# Mutating a helical minibinder against a dinitrogenase cofactor biosynthesis protein

An arginine on one of the target's helices offers a binder both a charge to pair with and a long side chain to lie against. It belongs to a mostly helical site on a dinitrogenase iron-molybdenum cofactor biosynthesis domain-containing protein from the Terrabacteria group. All structures and binding effects here are computed, not measured.

Target sequence: MPERASEAVLVCLPVGPGRTVGHSWGKAERVALASVRDGAVLTWDERDVGWDRSHDAGTHGSHHARIVRFLREHAVEAVAASHMGPPMEHTLERLGVAVLLGVDGDGEAAAVSAAARVRAGGAPAR

Starting binder, 78 residues: SPDELFDEVMRVDDELRDEYGSEELDEVMEDFFEYWDRYYLRRNYGGYSEEELEELEEEYEEAFEEILRRLRRIARRR

Folding the sequences together gives this model.
């Protein structure tokens, strides 16, 4: 039996048409929750989150609290995005959520790359 | 330190959210994240001297401890 490497990693990323990476974490209208195992996306579930509206409508704290609550409710382990503001990046790092920035293009590839950071960051050499 | 209190606030919120209604918790946590983000921005971009950073730390430790007291009061009302 292989080690516990078969557990899936749940990744969240902003998305655009055709499963492409959206460009803005904090202003995303829609995100994908991608389950990744062994370098492959097992499931892809897109949600309307409206962070673009909460970014403009509330306080900085209410916007960040909404995002953090979403990630924790879904047990997200990693995120991928083209860009993220430093306070949010710091928050996610403190929470143990892996953050992959500077991605664009194919969202499934971005999800696989982000999931790989969870394994590299959390697993000692064997 | 403010980082250690952040961890404690998040732990307490998780415990309470599993057991109690979320609306009062959401209000407290919105205030908490406003403090947390402001602390980060001031610490890293505020241009403070080492002495001023120590005072900043104390200010936000007090704020985060008040957040914890608010959370614990929610638990006690039951």
């Amino acid at each position: 039996m292989p080690e516990r490497a078969s557990e899936a990693v749940l990744v969240c990323l902003p998305v655009g048409p055709g499963r492409t990476v959206g460009h803005s974490w904090g202003k995303a209208e829609r995100v994908a929750l991608a389950s990744v195992r062994d370098g492959a996306v097992l499931t892809w579930d897109e949600r309307d989150v409206g962070w673009d509206r909460s970014h403009d409508a509330g306080t900085h704290g209410s916007h960040h609290a909404r995002i953090v609550r979403f990630l924790r409710e879904h047990a997200v382990e990693a995120v991928a995005a083209s860009h993220m503001g430093p306070p949010m990046e710091h928050t996610l790092e403190r929470l143990g959520v892996a953050v992959l920035l500077g991605v664009d293009g194919d969202g499934e590839a971005a999800a696989v790359s982000a999931a790989a950071r969870v394994r590299a960051g959390g697993a000692p050499a064997r | 330190s403010p980082d250690e209190l952040f961890d404690e606030v998040m732990r307490v919120d998780d415990e309470l959210r599993d057991e109690y209604g979320s609306e009062e918790l959401d209000e407290v946590m919105e205030d908490f994240f406003e403090y947390w983000d402001r602390y980060y921005l001031r610490r890293n971009y505020g241009g403070y001297s080492e002495e001023e950073l120590e005072e900043l730390e104390e200010e936000y430790e007090e704020a985060f401890e008040e957040i914890l007291r608010r959370l614990r009061r929610i638990a006690r009302r039951r």

The binder's first helix lies against target Arg72, Arg94 and Leu95, while its second covers the surface around target His64, Pro87 and His90. Each design mutates the template, the best binder so far. Every residue mentioned with a number of 59 or above is the target's, and the rest are the binder's.

## Glu4→Trp

What change in predicted affinity results from Glu4→Trp? It holds steady. Both side chains only graze target Arg94 from the first helix, and neighbouring Asp3 loses its contact with that arginine. The starting design remains the template.

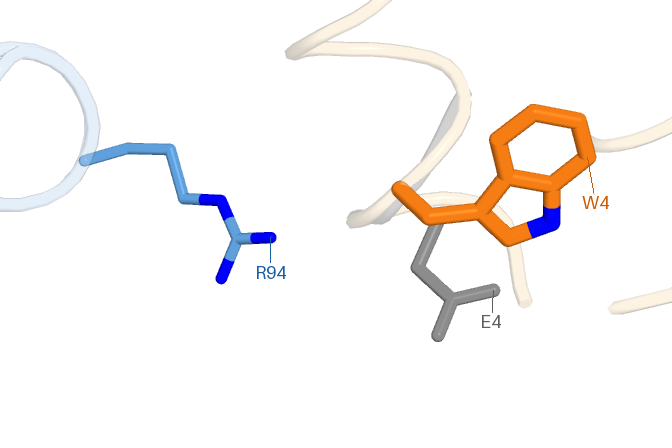
Glu4→Trp beside target Arg94, with the old side chain gray, the new one orange and the target blue. Throughout, dashed lines are the polar contacts of just the one model drawn; the text counts only contacts that most of the models share.

## Glu4→Asp

Does Glu4→Asp weaken binding? No, predicted binding is about the same. The shorter acid keeps the charge and still only brushes target Arg94, so Glu4 stays.

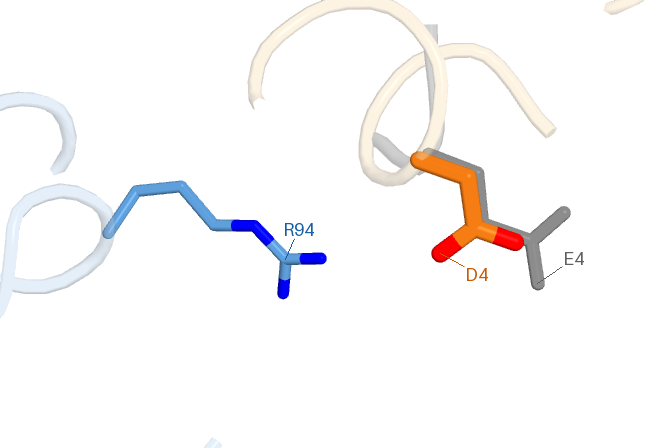
Glu4→Asp beside target Arg94.

## Asp37→Ile

How does Asp37→Ile change affinity? It is predicted to raise it. On the second helix, aspartate hydrogen-bonds to target His64 and rests against His64 and Pro87. Isoleucine gives up the bond, keeps both packing contacts and adds His60, suggesting that these rings suit a nonpolar neighbour. Ile37 enters the template.

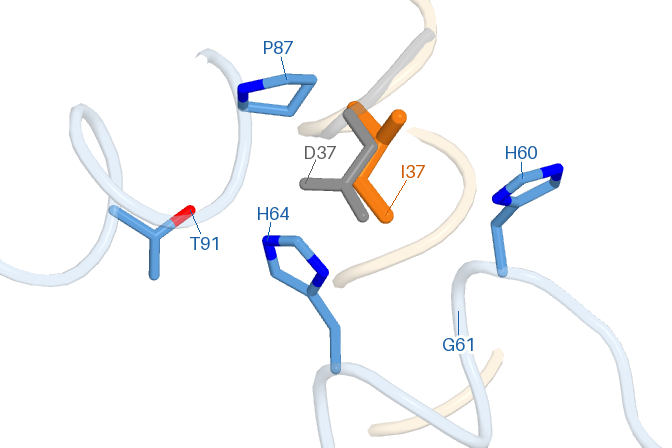
Asp37→Ile among target His60, His64 and Pro87.

## Phe6→Trp

What happens to predicted affinity with Phe6→Trp? It falls. Either ring lies against target Arg94 and Leu95, but binder Met10 now loses Leu95, while its backbone and Asp13 gain polar contacts with Arg72. The larger ring may disturb the first helix's fit. Phe6 stays.

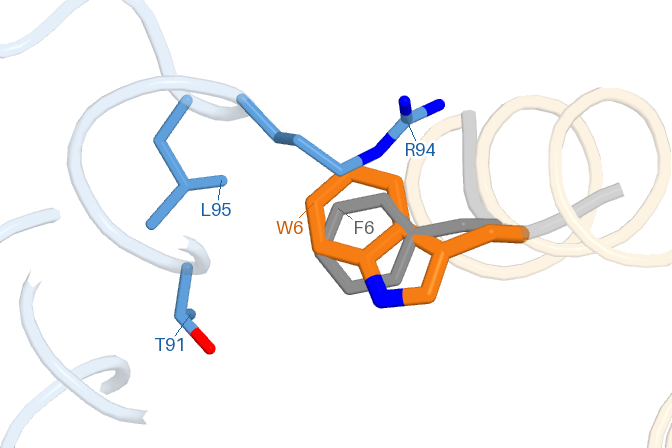
Phe6→Trp beside target Thr91, Arg94 and Leu95.

## Asp3→His

Does Asp3→His make a weaker binder? No, modelled binding is essentially unchanged. Histidine leans on target Arg94 as aspartate does, so the negative charge seems dispensable. The template is kept.

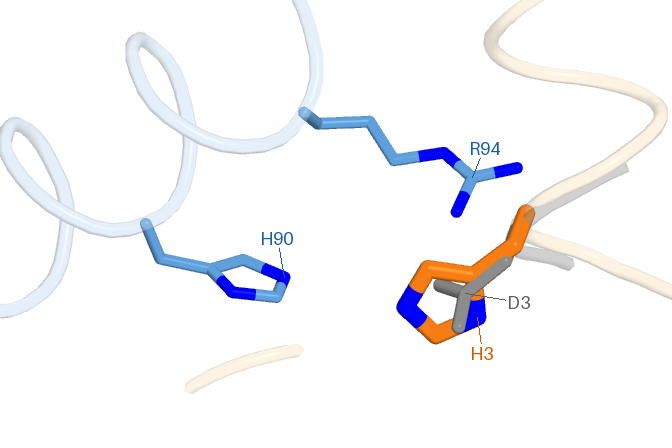
Asp3→His near target His90 and Arg94.

## Asp3→Tyr, Glu30→Gly and Tyr40→Phe

How do Asp3→Tyr, Glu30→Gly and Tyr40→Phe change affinity? Together they are predicted to raise it. Tyr3 keeps the packing against target Arg94, adds a backbone hydrogen bond with it, and both touches and hydrogen-bonds to His90. Gly30 largely gives up the contact with target Ser62, and binder Glu34 loses packing against Gly61. Phe40 covers Pro86, Pro87 and His90 as tyrosine does.

Tyr3's added contacts are a plausible cause, but no design isolates them. All three mutations join the template.

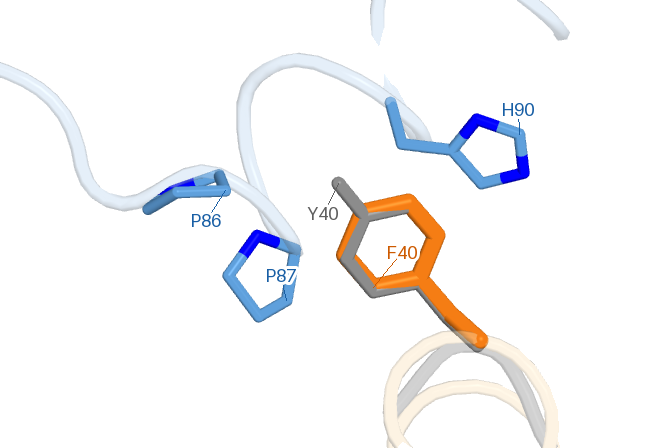
Tyr40→Phe against target Pro86, Pro87 and His90.

## Glu34→Gln

What does Glu34→Gln do to predicted affinity? It leaves it level. The amide preserves the hydrogen bond to target Gly61's backbone and adds packing there, so this contact apparently needs no charge. Glu34 is retained.

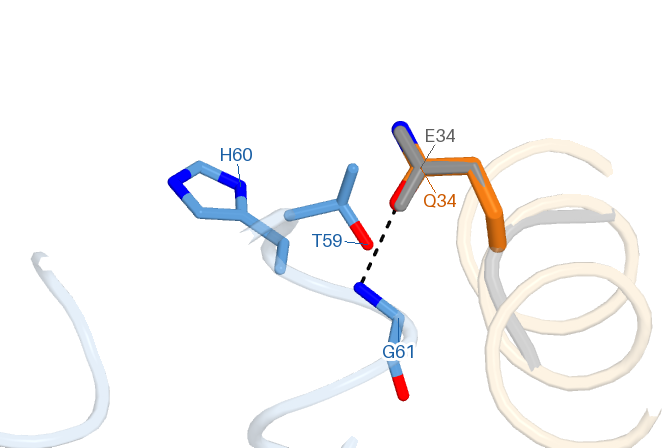
Glu34→Gln near target Thr59, His60 and Gly61.

## Gly21→Asp

Does Gly21→Asp weaken binding? No, computed binding hardly moves. Neither residue makes lasting contact with the target from this loop, and Gly21 stays.

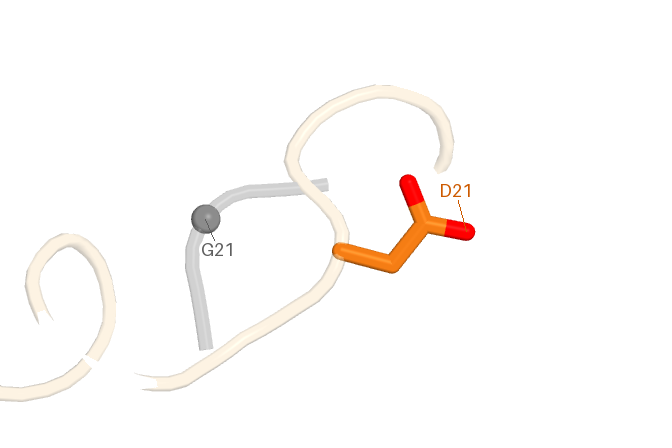
Gly21→Asp, with the old binder overlaid on the new pose and no target residue close enough to draw.

## Phe33→Gln

How does Phe33→Gln change affinity? It is predicted to lower it sharply. From the second helix, phenylalanine spans target Gly61, His64, Ala65 and Val68, whereas glutamine reaches only Gly61 and His64. The binder shifts, Tyr3 loses its hydrogen bond to His90, and Phe6 leaves Leu95. The broad nonpolar ring probably seats the whole interface, and it is kept.

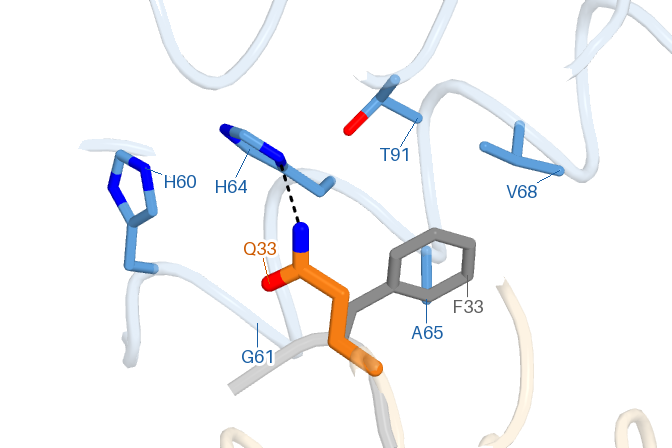
Phe33→Gln among target Gly61, His64, Ala65 and Val68.

## Arg17→Lys

What change in predicted affinity follows Arg17→Lys? Little or none. Arg17, on the first helix, touches target Arg69 despite their like charges. Lysine loses that contact, while binder Tyr20 settles against Arg69 and Glu73, perhaps compensating. The template stands.

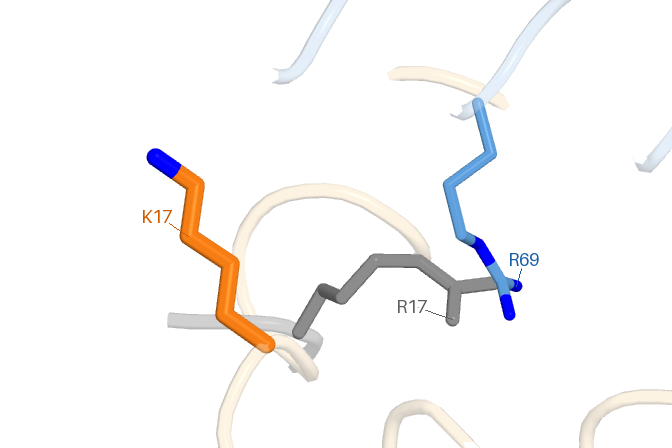
Arg17→Lys near target Arg69.

## Met10→Ile, Arg17→Tyr and Arg43→Lys

Do Met10→Ile, Arg17→Tyr and Arg43→Lys weaken binding? No, it is predicted to stay much the same. Ile10 preserves methionine's packing against target Arg72 and Leu95, Tyr17 meets Arg69 without a like charge, and position 43 has no stable contact either way. None is carried forward.

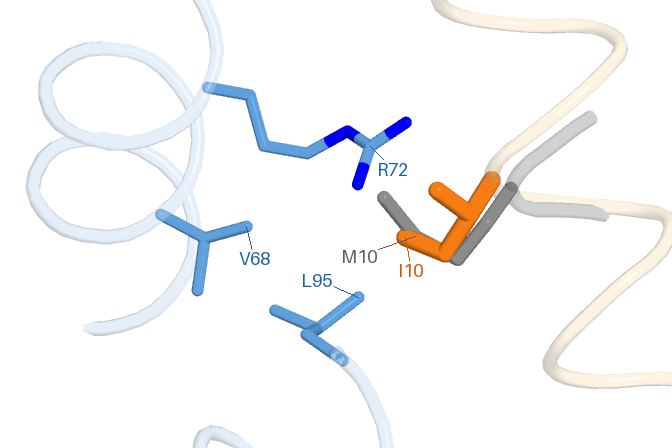
Met10→Ile beside target Val68, Arg72 and Leu95.

## Asp18→Lys

How does Asp18→Lys change affinity? It is expected to leave it unchanged. This first-helix position has no persistent target contact with either charge. Binder Glu34 regains packing against Gly61, to no evident benefit, and Asp18 stays.

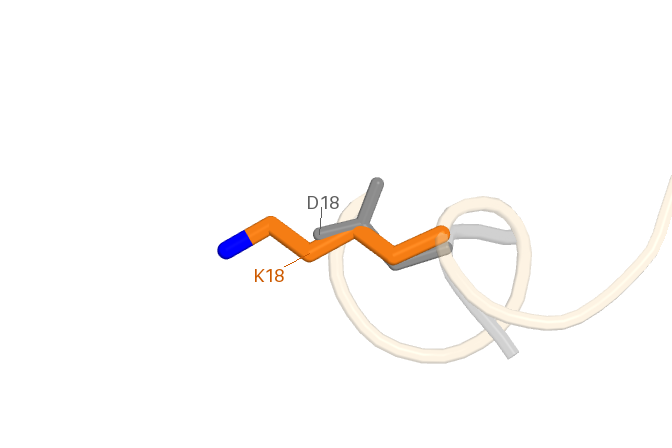
Asp18→Lys, with no target residue near enough to show.

## Met10→Tyr, Arg17→Glu and Phe40→Asn

What happens to predicted affinity with Met10→Tyr, Arg17→Glu and Phe40→Asn? It falls steeply. Tyr10 adds target Val68 to its contacts, but Glu17 forms no lasting pair with Arg69. Asn40 hydrogen-bonds to His90 while abandoning Pro86 and Pro87. Elsewhere, binder Tyr3 loses His90 and Trp36 loses Arg94. Uncovering the prolines may be costly, though the mutations' effects cannot be separated. The template is kept.

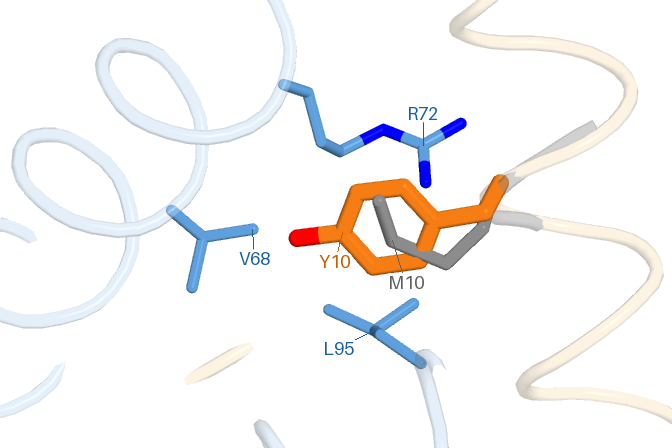
Met10→Tyr beside target Val68, Arg72 and Leu95.

## Trp36→Met, Ile37→Arg and Phe40→Tyr

Do Trp36→Met, Ile37→Arg and Phe40→Tyr make a weaker binder? Yes, far weaker by prediction. Tryptophan lies against target His90 and Arg94 and hydrogen-bonds to Thr91, while methionine scarcely reaches them. Arg37 and Tyr40 keep their positions' contacts, although arginine brings charge to a spot that suits isoleucine. Losing the indole is a likely but unisolated cause. All three are discarded.

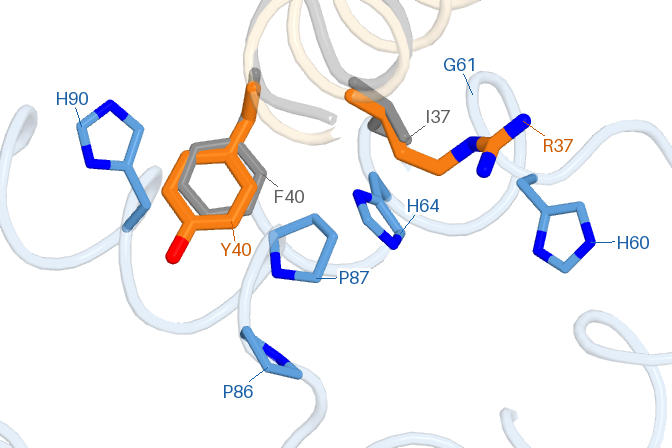
Ile37→Arg and Phe40→Tyr near target His60, His64, Pro86, Pro87 and His90.

## Phe6→Glu, Gly30→Thr and Phe33→Ser

How do Phe6→Glu, Gly30→Thr and Phe33→Ser change affinity? They are predicted to lower it greatly. No reliable bound arrangement emerges, so the new contacts are unknown. Replacing both rings with polar groups plausibly removes packing around target Leu95 and Val68, while Thr30's role is unclear. The template stands.

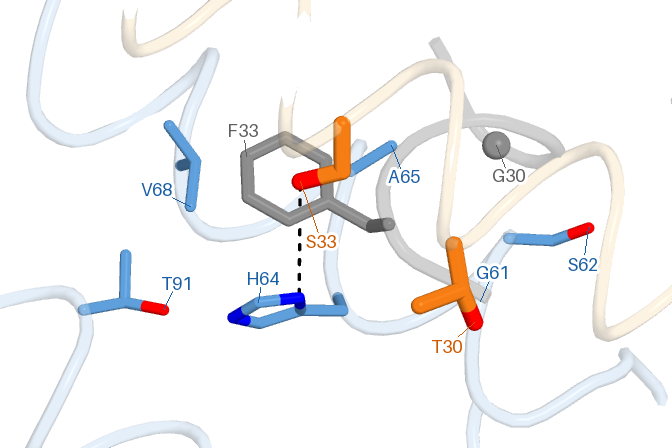
Phe33→Ser and Gly30→Thr with target Gly61, Ser62, His64, Ala65 and Val68.

## Asp14→Tyr, Phe33→Val and Phe40→Asp

What do Asp14→Tyr, Phe33→Val and Phe40→Asp do to predicted affinity? It drops sharply, and the binder cannot be placed with confidence. The mutations remove the acid paired with target Arg72 and the rings covering Val68 and the prolines. Any of these losses could matter, and the design is set aside.

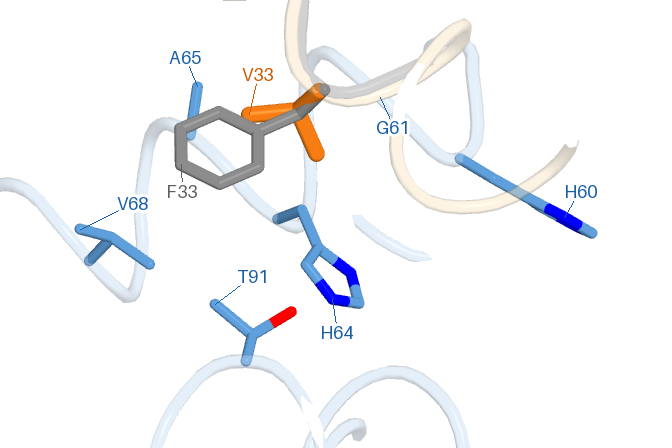
Phe33→Val, overlaid on the template's pose, near target His64, Ala65 and Val68.

## Arg17→Val

Does Arg17→Val weaken binding? No, predicted binding is about level. As with lysine, the contact with target Arg69 disappears and binder Tyr20 meets Arg69 and Glu73. Removing the like charge brings no apparent gain, so Arg17 stays.

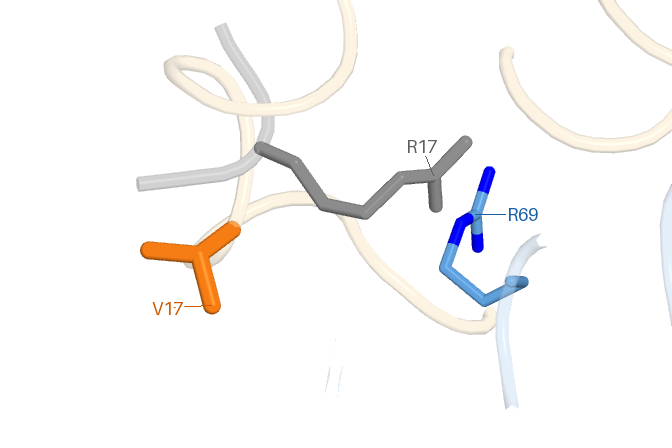
Arg17→Val near target Arg69.

## Tyr3→Glu, Phe6→Glu and Asp14→Tyr

How do Tyr3→Glu, Phe6→Glu and Asp14→Tyr change affinity? A large loss is predicted. Glu3 retains only the backbone hydrogen bond with target Arg94. Glu6 trades packing against Arg94 and Leu95 for a salt bridge to Arg94, and Tyr14 trades its position's salt bridge to Arg72 for packing. Binder Trp36 also loses its bond to Thr91. The new charge pair seemingly cannot repay these combined losses, and the template is retained.

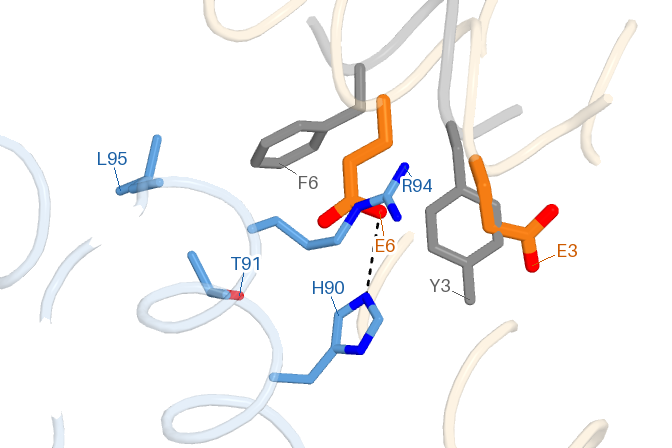
Phe6→Glu and Tyr3→Glu near target His90, Arg94 and Leu95.

## Phe6→Leu

What change in predicted affinity results from Phe6→Leu? It falls steeply. Leucine loses target Leu95 and only skims Arg94, and binder Tyr3 loses its hydrogen bond to His90. Since tryptophan also does worse, shape and size appear to matter here beyond nonpolar character. Phe6 stays.

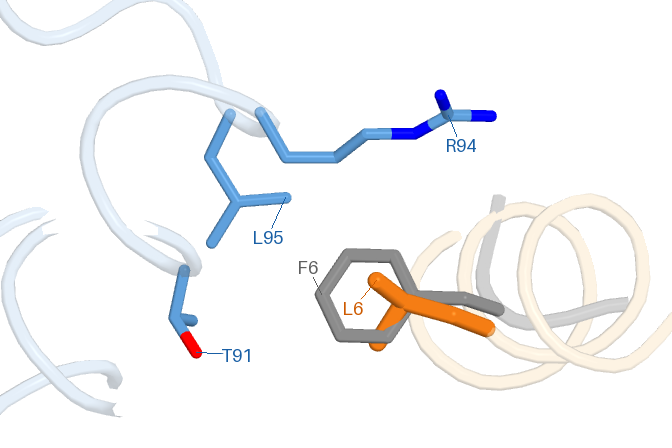
Phe6→Leu beside target Thr91, Arg94 and Leu95.

## What this target wants from a binder

The best design carries Asp3→Tyr, Glu30→Gly, Asp37→Ile and Tyr40→Phe. It is predicted to bind better than the starting design, with a confidently modelled interface.

Final sequence: SPYELFDEVMRVDDELRDEYGSEELDEVMGDFFEYWIRYFLRRNYGGYSEEELEELEEEYEEAFEEILRRLRRIARRR

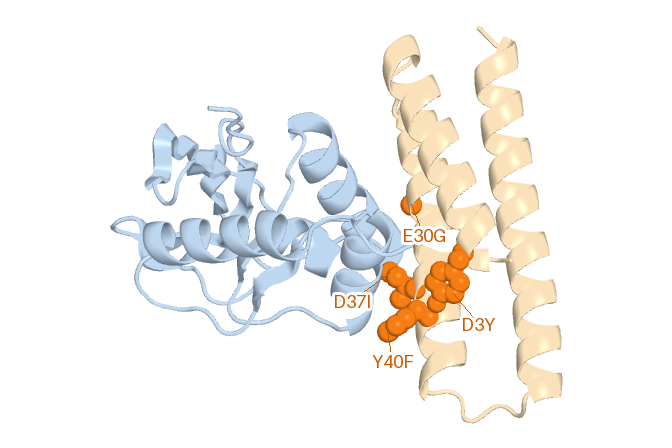
The final complex, with the target pale blue, the binder pale orange and the side chains that differ from the start as orange spheres.

The predictions most clearly favor phenylalanine at binder position 6, against target Arg94 and Leu95, and at 33, across Gly61, His64, Ala65 and Val68. They also favor nonpolar isoleucine over aspartate at 37. Combined mutations give less direct support for Tyr3 and Trp36 around target His90 and Arg94, and for an aromatic ring at 40 over the prolines. Binder Asp7, Asp14 and Asp26 pair with target Arg94, Arg72 and Arg69 respectively, though none is tested alone.

Positions 4, 17, 18, 21 and 34 tolerate the single mutations tried, without predicted gain. The changes to avoid, by these predictions, are resizing Phe6 and exchanging the interface's aromatic rings for smaller or polar side chains, even when a new hydrogen bond or salt bridge comes with the exchange.